User: The target is thiol:disulfide interchange protein from Gammaproteobacteria.

Target sequence: MKKFALLCFTFIMSTFAHAADFKEGTDYFVVSKVASKKPEVVEYFSFLCPSCYRFEPLVNNLKKTLPSDVTFRKSHTESLGGKVGTELVKAYSLSKLLKSNDVMVPKIFQAIHVTRMPIASMDDIKPLFMDAGISEKKFNAGVKSFKLKRMVNQMRQDNKRFRITGVPTFIINGKYQVNNQKITSEEQFDKLVNYLVQLKD

Starting nanobody, numbered sequentially along the chain: QVKLEESGGGLVQAGRSLRLSCAASEHFAYLQEIGWFRQAPGKERESVAVIDRFTESISYADSVKGRFTISRDNAKKTLYLQMNSLKPEDTAVYYCAAKSIFNPSQWSWGQGTQVTVSS

A model of the two together, with the target as the first chain:
């Protein structure tokens, strides 16, 4: 019994060592020389992106496993859908401004990918916000606000900084991009992201 | 890669029922599609019942509609196929299959379980 327990311990240690070996150029890429001052995970996404929608359970689980000092945020790209993509940057920014993004993100994803609701402008988005309990007055005021315009411009610049052309894209500490092609499980994704948030120069 | 293990196959008389189970290694939230396929001797593998995890839609083969029911237990990571009013033509190897959100163009397959329906 004592000899068997010792063998189990050594096998467990070998497993952990192997699982911790992530490699630049294989599992992730370095996309900036300068890391962010605070640890962060950013998902660059679009509501039009089917893979972004399918990854939502993965992202929601990641948010629960991140250390408390690591922030998570989404950043909406304009690279898909032309004018509709620009309107969806506004929709996402408004959901953040009104502190309703936890409800609005799944609603907008479902409207696009499940019910196939036609979306051409914020007028088509308005019913979704109202269904979530946001008054028409609050919606209209938010859409016209200078704060929304500033948030949209900041998000646009954020996407340009990393030259985001494909989504979803995960950038960790403003420096490390996850190689989505190498992800094969939720466990691997969580381990890789948590490894990268702690990775030191 | 999701691992899938079927159970519950066997020999059963026509008109009776059988319930298949499939244990998955991944939580169903990380699967795009999951379902049951079958392959009778000398025939192509065919879909029997498939769940699209994101639209919640279920598709059944015409030959099993009204007789077979697919269901799942998310907490146990287990997929089920309830097969009622079994016919000799339901005789096949039944496979559990899933597409992961991480490899959405490729099915992963279980080893299969034999169902034999005697007349």
């Amino acid at each position: 019994m004592k000899k068997f327990a010792l063998l189990c311990f050594t096998f467990i240690m070998s497993t952990f060592a192997h699982a911790a070996d992530f490699k630049e150029g294989t599992d992730y890429f370095v996309v900036s020389k300068v890391a962010s001052k605070k640890p962060e995970v950013v998902e660059y996404f679009s509501f039009l992106c089917p893979s972004c929608y399918r990854f939502e359970p993965l992202v929601n689980n990641l948010k629960k496993t991140l250390p408390s000092d690591v922030t998570f945020r989404k950043s909406h790209t304009e690279s898909l859908g032309g004018k509709v993509g620009t309107e969806l940057v506004k929709a996402y920014s408004l959901s953040k401004l009104l502190k309703s993004n936890d409800v609005m993100v799944p609603k907008i994803f479902q409207a696009i990918h499940v019910t196939r609701m036609p979306i051409a402008s914020m007028d088509d988005i308005k019913p979704l916000f109202m269904d979530a309990g946001i008054s028409e007055k609050k919606f209209n005021a938010g859409v016209k606000s200078f704060k929304l315009k500033r948030m949209v411009n900041q998000m646009r610049q954020d996407n340009k900084r990393f030259r985001i052309t494909g989504v979803p894209t995960f950038i960790i500490n403003g420096k490390y991009q996850v190689n989505n092609q190498k992800i094969t499980s939720e466990e691997q994704f969580d381990k890789l992201v948590n490894y990268l948030v702690q990775l030191k120069d | 890669q999701v691992k899938l293990e079927e159970s519950g196959g066997g020999l059963v008389q026509a008109g009776r029922s059988l319930r298949l189970s499939c244990a998955a290694s991944e939580h169903f939230a990380y699967l795009q599609e999951i379902g049951w396929f079958r392959q009778a001797p000398g025939k192509e593998r065919e879909s029997v019942a498939v769940i699209d995890r994101f639209t919640e839609s279920i598709s059944y083969a015409d030959s099993v509609k009204g007789r077979f029911t697919i269901s799942r237990d998310n907490a146990k990571k287990t997929l089920y196929l309830q097969m009622n009013s079994l016919k000799p033509e339901d005789t096949a190897v039944y496979y559990c299959a899933a597409k992961s959100i991480f490899n959405p163009s490729q099915w992963s397959w279980g080893q299969g379980t034999q169902v034999t329906v005697s007349s």

Expert: Every structure and binding outcome here comes from computational prediction rather than measurement.

User: The binder's Ala29 rests on the target's Pro57, its Tyr30 on Pro57, Leu58 and Glu186, and its Phe54 on Tyr53 and Arg54. Is binding impaired by A29S, Y30F and F54Y together?

Expert: Yes, predicted binding is severely impaired, so the starting sequence remains the working design. No reliable bound structure emerges. Each edit adds or removes a hydroxyl, which may upset a close fit in CDR1 or CDR2, but their effects can't be separated.

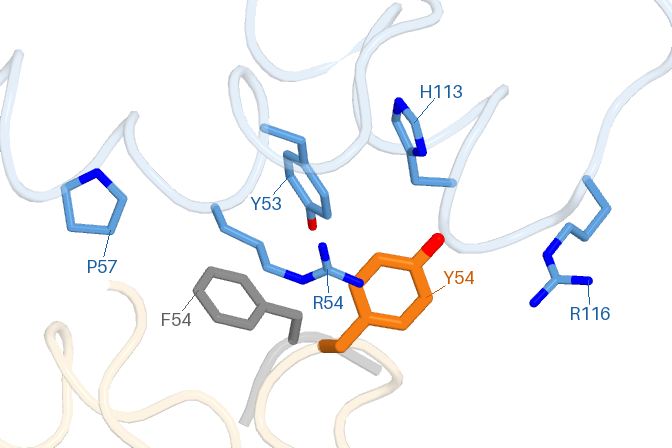
F54Y overlaid on the earlier pose near the target's Tyr53, Arg54 and Pro57, with the old side chain gray, the new one orange and target residues blue. Each close-up shows one of several predicted models, with close polar atoms joined by dashes; the text follows the consensus of the predictions, so the two can differ.

User: In CDR3, the binder's Ile101 touches the target's Arg54 and Phe55, while its Phe102 lies against Phe55, Leu58 and the stretch from Ile183 to Glu186. How does a design with I101W and F102L compare with the working design?

Expert: It falls far short in predicted affinity and is dropped. With no dependable placement on the target, there are no new contacts to read. Tryptophan may be too bulky, leucine may not fill the ring's space, or both.

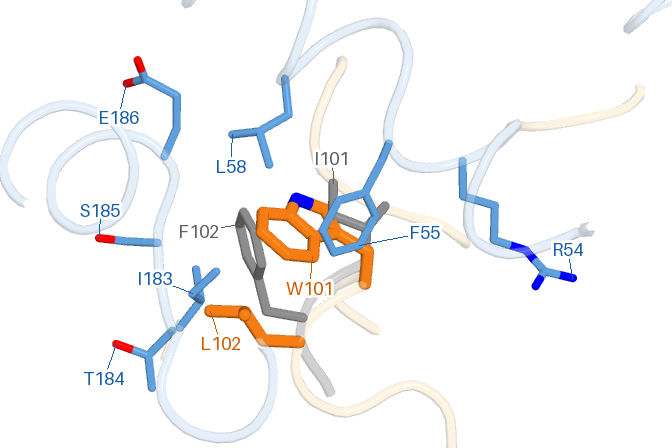
I101W and F102L overlaid on the earlier pose, with the target's Arg54, Phe55, Leu58 and Ile183 to Glu186.

User: The binder's Asn103, also in CDR3, makes no steady contact with the target. Could N103R weaken the interaction?

Expert: Unlikely; it is predicted to strengthen it, and the edit joins the working design. Arg103 hydrogen-bonds to the backbone of the target's Gln181 and Ile183. Arginine is long and rich in hydrogen-bond donors, so it probably reaches carbonyls that asparagine cannot. Elsewhere, the binder's Glu26 gains a hydrogen bond to the backbone of the target's Glu186.

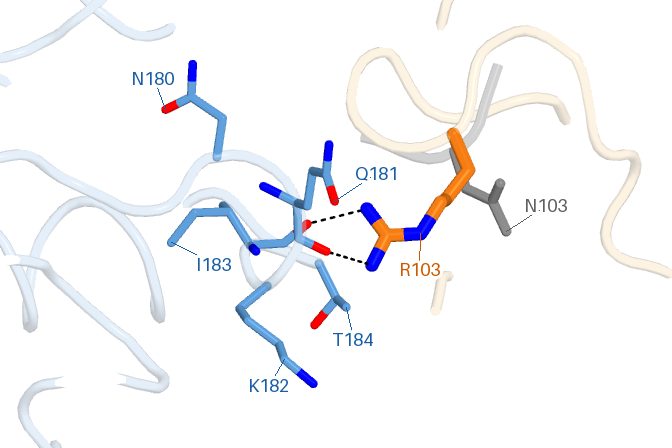
N103R beside the target's residues Asn180 to Thr184.

User: Glu56, in the binder's CDR2, has no lasting target contact either. Explain whether E56Q gains or loses affinity.

Expert: Neither; predicted affinity is about the same, so the edit isn't kept. Gln56 settles against the target's Val114. The binder's Phe54 trades the target's Pro57, which it also touches in the working design, for His113, and the binder's Pro104 meets the target's Arg54. These shifts seem to bring no net benefit.

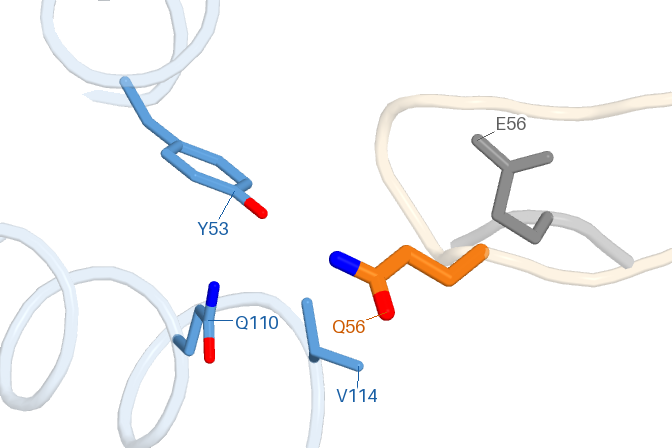
E56Q with the target's Tyr53, Gln110 and Val114.

User: The binder's Gln106 sits in CDR3 without steadily touching the target. Up, down or flat: how does Q106S affect binding?

Expert: Flat, by prediction, and the working design stays as it is. Ser106 makes no steady contact either, so exchanging these polar side chains probably goes unnoticed at the interface.

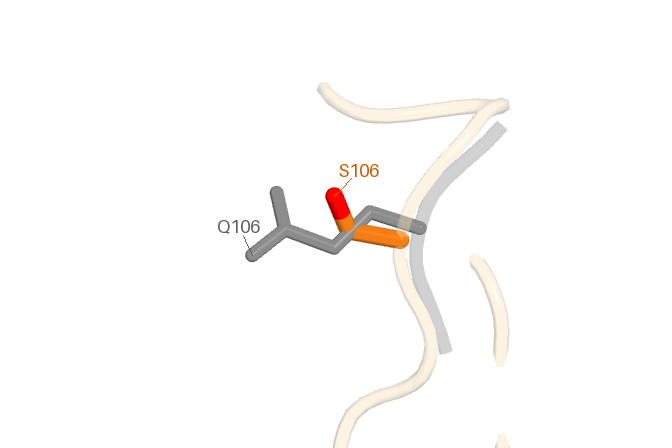
Q106S, with no target residue near enough to draw.

User: The binder's Gln32, in CDR1, lies against the target's Arg54 and hydrogen-bonds to it. Its Phe54 covers the target's Tyr53, Arg54 and Pro57, and its Phe102 sits between Phe55, Leu58 and the Ile183 loop. Would Q32F, F54Y and F102S together change binding?

Expert: Yes, binding is predicted to be much weaker, and none is adopted. The complex can't be modelled with confidence. Putting a small polar serine in a largely hydrophobic site is a plausible cause, though the other edits could contribute.

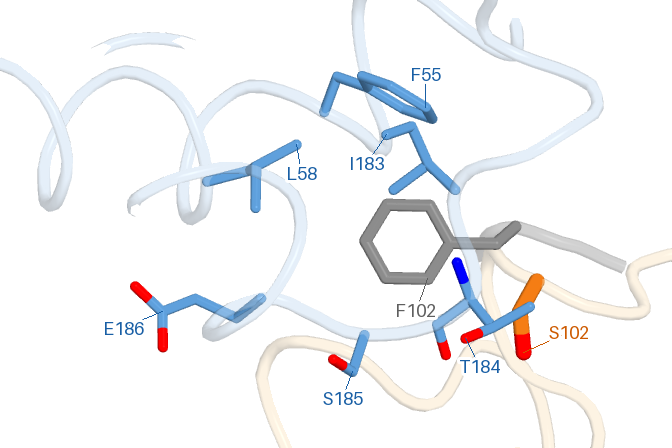
F102S overlaid on the earlier pose, with the target's Phe55, Leu58 and Ile183 to Glu186.

User: The binder's Tyr30 spans the target's Pro57, Leu58 and Glu186. Is binding impaired by Y30S alone?

Expert: Yes, heavily impaired in the prediction, so Tyr30 stays. No trustworthy binding arrangement appears. Serine keeps a hydroxyl but lacks the ring and its reach, which suggests that this position needs to cover the nonpolar proline and leucine.

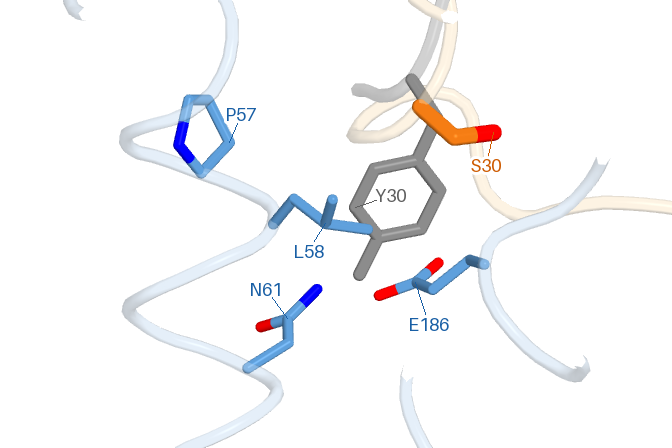
Y30S with the target's Pro57, Leu58, Asn61 and Glu186.

User: Take the binder's Ala29 on the target's Pro57, Tyr30 on Pro57, Leu58 and Glu186, and Phe102 on Phe55, Leu58 and the Ile183 loop. How does a design with A29L, Y30I and F102K compare in affinity?

Expert: It is predicted to fall well below the working design and is set aside. Its position on the target is uncertain. It removes two aromatic rings, adds bulk beside the proline and puts a charge into a greasy site, any of which could be responsible.

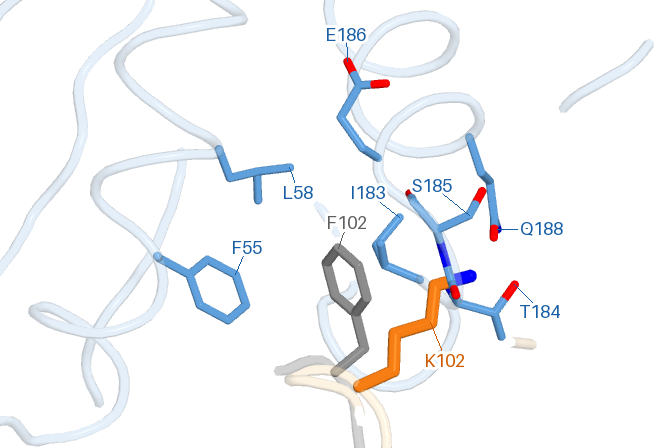
F102K overlaid on the earlier pose, with the target's Phe55, Leu58, Ile183 to Glu186 and Gln188.

User: The binder's Gln32 and Ile101 both touch the target's Arg54, and its Ile101 and Phe102 both touch Phe55. Could Q32D, I101V and F102Q weaken the interaction?

Expert: Yes, they are expected to weaken it greatly, and all are discarded. No convincing complex forms in the model. Aspartate could in principle pair with arginine, but valine and glutamine both give up hydrophobic surface, which may matter more. No single edit can be blamed.

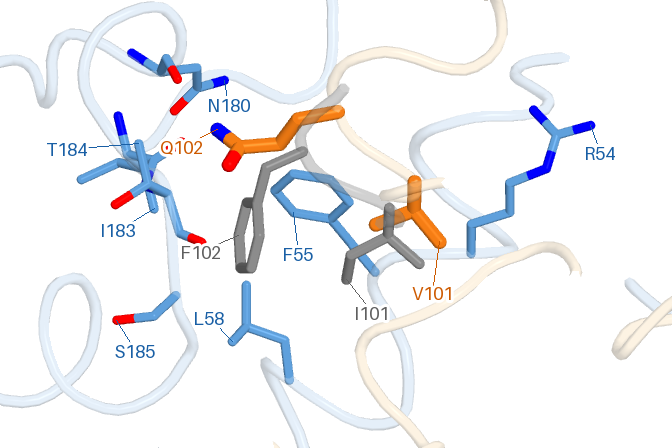
F102Q and I101V overlaid on the earlier pose, with the target's Arg54, Phe55, Leu58 and Ile183 to Ser185.

User: The binder's Phe54 lies on the target's Tyr53, Arg54 and Pro57. Does F54W gain or lose affinity?

Expert: Neither; computed affinity is essentially conserved, so phenylalanine stays. Trp54 keeps the target's Tyr53 and Arg54, leaves Pro57, reaches Pro50 and His113, and hydrogen-bonds to the His113 backbone. The binder's Pro104 also meets the target's Arg54. There seems to be room for a larger ring, but the contacts don't explain why it brings no gain.

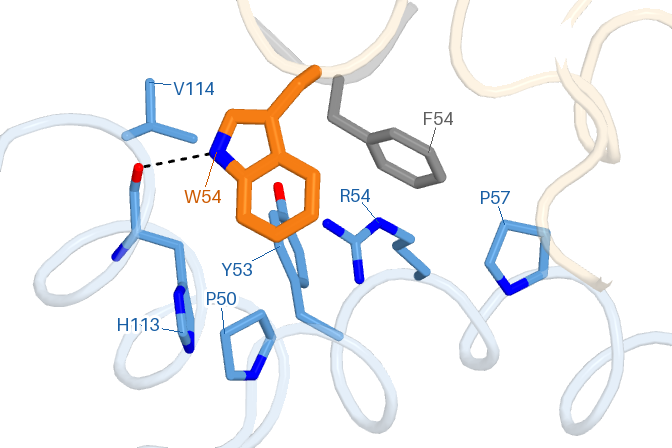
F54W among the target's Pro50, Tyr53, Arg54, Pro57, His113 and Val114.

User: The binder's Ile101 sits against the target's Arg54 and Phe55. Up, down or flat for I101L?

Expert: Down, and steeply, in the prediction, so Ile101 is retained. The design has no well-defined bound position. Leucine matches isoleucine in size and hydrophobicity but branches one carbon farther out, so shape probably matters here, either for fitting the target or for holding the CDR3 conformation.

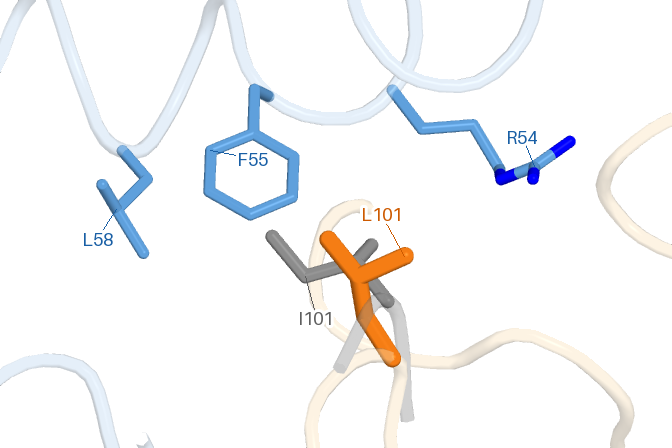
I101L with the target's Arg54, Phe55 and Leu58.

User: The binder's Phe102 nestles among the target's Phe55, Leu58 and Ile183 to Glu186. Would F102G alone make it bind any differently?

Expert: Yes, far more weakly according to the model, and the edit is rejected. No credible docking remains. Glycine removes the whole side chain, probably leaving the space between the target's helix and loop empty, and it may also loosen CDR3.

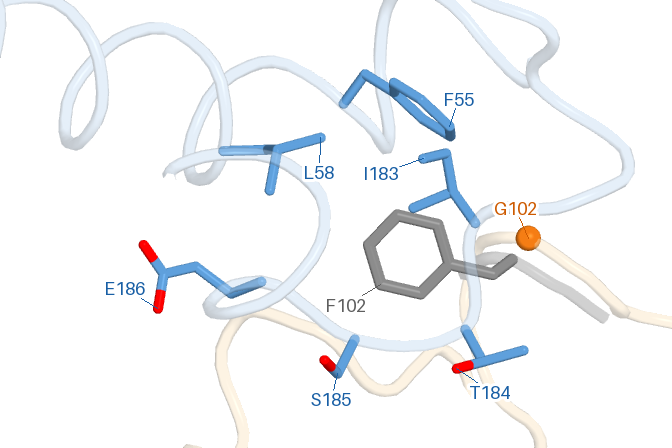
F102G overlaid on the earlier pose, with the target's Phe55, Leu58 and Ile183 to Glu186.

User: At that same site, against the target's Phe55, Leu58 and Ile183 loop, is binding impaired by F102I?

Expert: Yes, predicted binding is sharply impaired, and Phe102 remains. Again the binder can't be placed reliably. Hydrophobicity alone appears insufficient: the site probably needs the length and flat face of a ring, which all the other replacements tried there also lack.

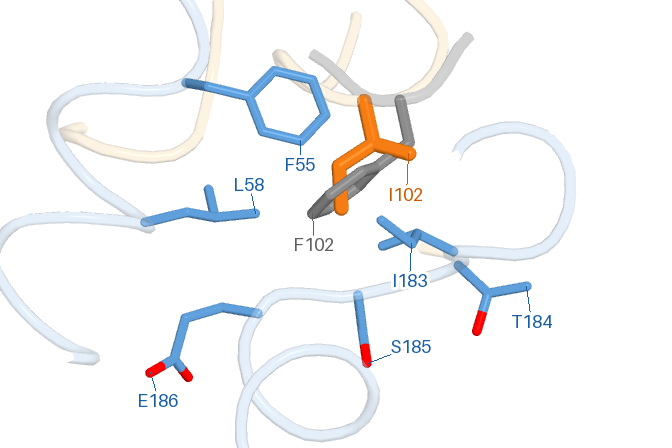
F102I with the target's Phe55, Leu58 and Ile183 to Glu186.

User: The binder's Gln32 touches and hydrogen-bonds to the target's Arg54, while its Thr55 and Glu56 in CDR2 have no steady contacts. How does a design with Q32I, T55E and E56Q compare?

Expert: It outperforms the working design in predicted affinity and replaces it. Ile32 still lies against the target's Arg54, without the hydrogen bond. Glu55 forms a salt bridge with the target's Arg116, and Gln56 touches Val114. E56Q alone made little difference, so the gain may come from the new charge pair, from nonpolar contact with Arg54, or from the combination.

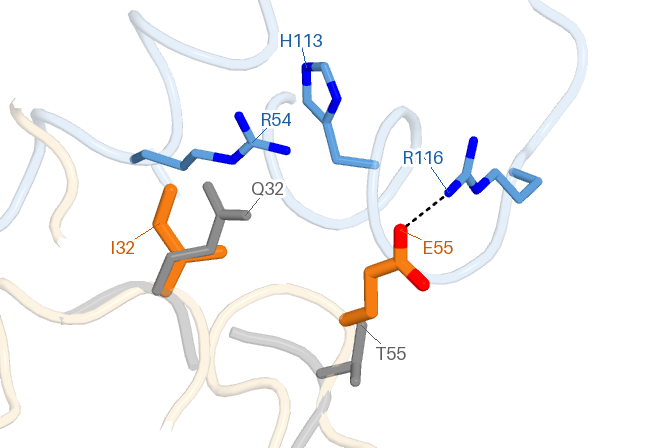
T55E and Q32I with the target's Arg54, His113 and Arg116.

User: Neither the binder's Arg53 in CDR2 nor its Gln106 in CDR3 holds a steady target contact. Could R53Q with Q106S weaken the interaction?

Expert: Unlikely; the prediction is that they strengthen it, and both enter the working design. Gln53 rests on the target's Arg54 and hydrogen-bonds to its backbone, while Ser106 still makes no steady contact. The binder's Phe54 loses its contact with the target's Arg54 and a backbone hydrogen bond to Tyr53, and its Glu55 loses the salt bridge to Arg116.

Since Q106S alone was neutral earlier, R53Q is the likelier cause. Besides adding a hydrogen bond, it may relieve repulsion from the target's positively charged Arg54.

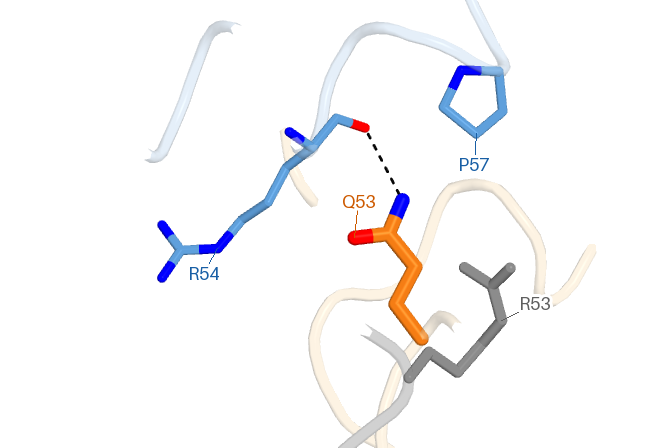
R53Q with the target's Arg54 and Pro57.

User: Which design is best overall?

Expert: This last one, carrying Q32I, R53Q, T55E, E56Q, N103R and Q106S. Its interface is modelled with confidence, and it is predicted to bind far better than the start.

Final sequence: QVKLEESGGGLVQAGRSLRLSCAASEHFAYLIEIGWFRQAPGKERESVAVIDQFEQSISYADSVKGRFTISRDNAKKTLYLQMNSLKPEDTAVYYCAAKSIFRPSSWSWGQGTQVTVSS

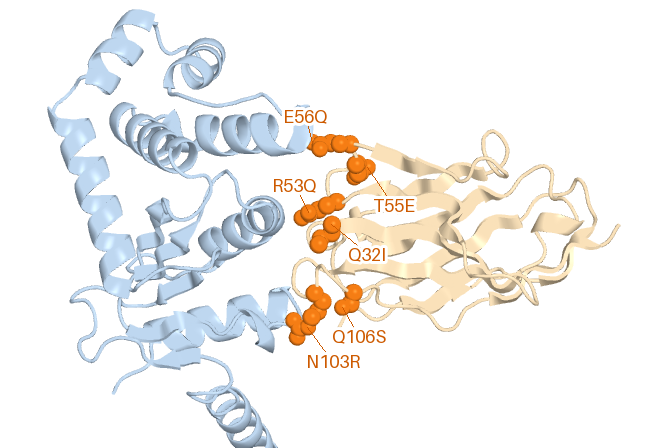
The whole final complex, with the target pale blue, the binder pale orange and side chains that differ from the start as orange spheres.

User: What does this target want from a binder?

Expert: The predictions favor a closely fitted hydrophobic core on the target's helix from Tyr53 to Leu58 and the nearby Ile183 loop. The binder's Tyr30, Ile101 and Phe102 appear to carry it, with aromatic rings at 30 and 102 and isoleucine's particular shape at 101. Binder position 54 accepts phenylalanine or tryptophan, while Ala29 is never varied alone.

Around that core, they favor side chains that hydrogen-bond to the target's backbone: the binder's Arg103 to Gln181 and Ile183, and probably its neutral Gln53 to Arg54. Ile32, Glu55 and Gln56 help as a group, although the salt bridge doesn't persist, and position 106 seems indifferent to glutamine or serine.

The predictions argue against shrinking or reshaping the core side chains, even by swaps as mild-looking as I101L or F102I. Every design with a predicted gain leaves that core intact and gives a contact to a residue that had no steady one.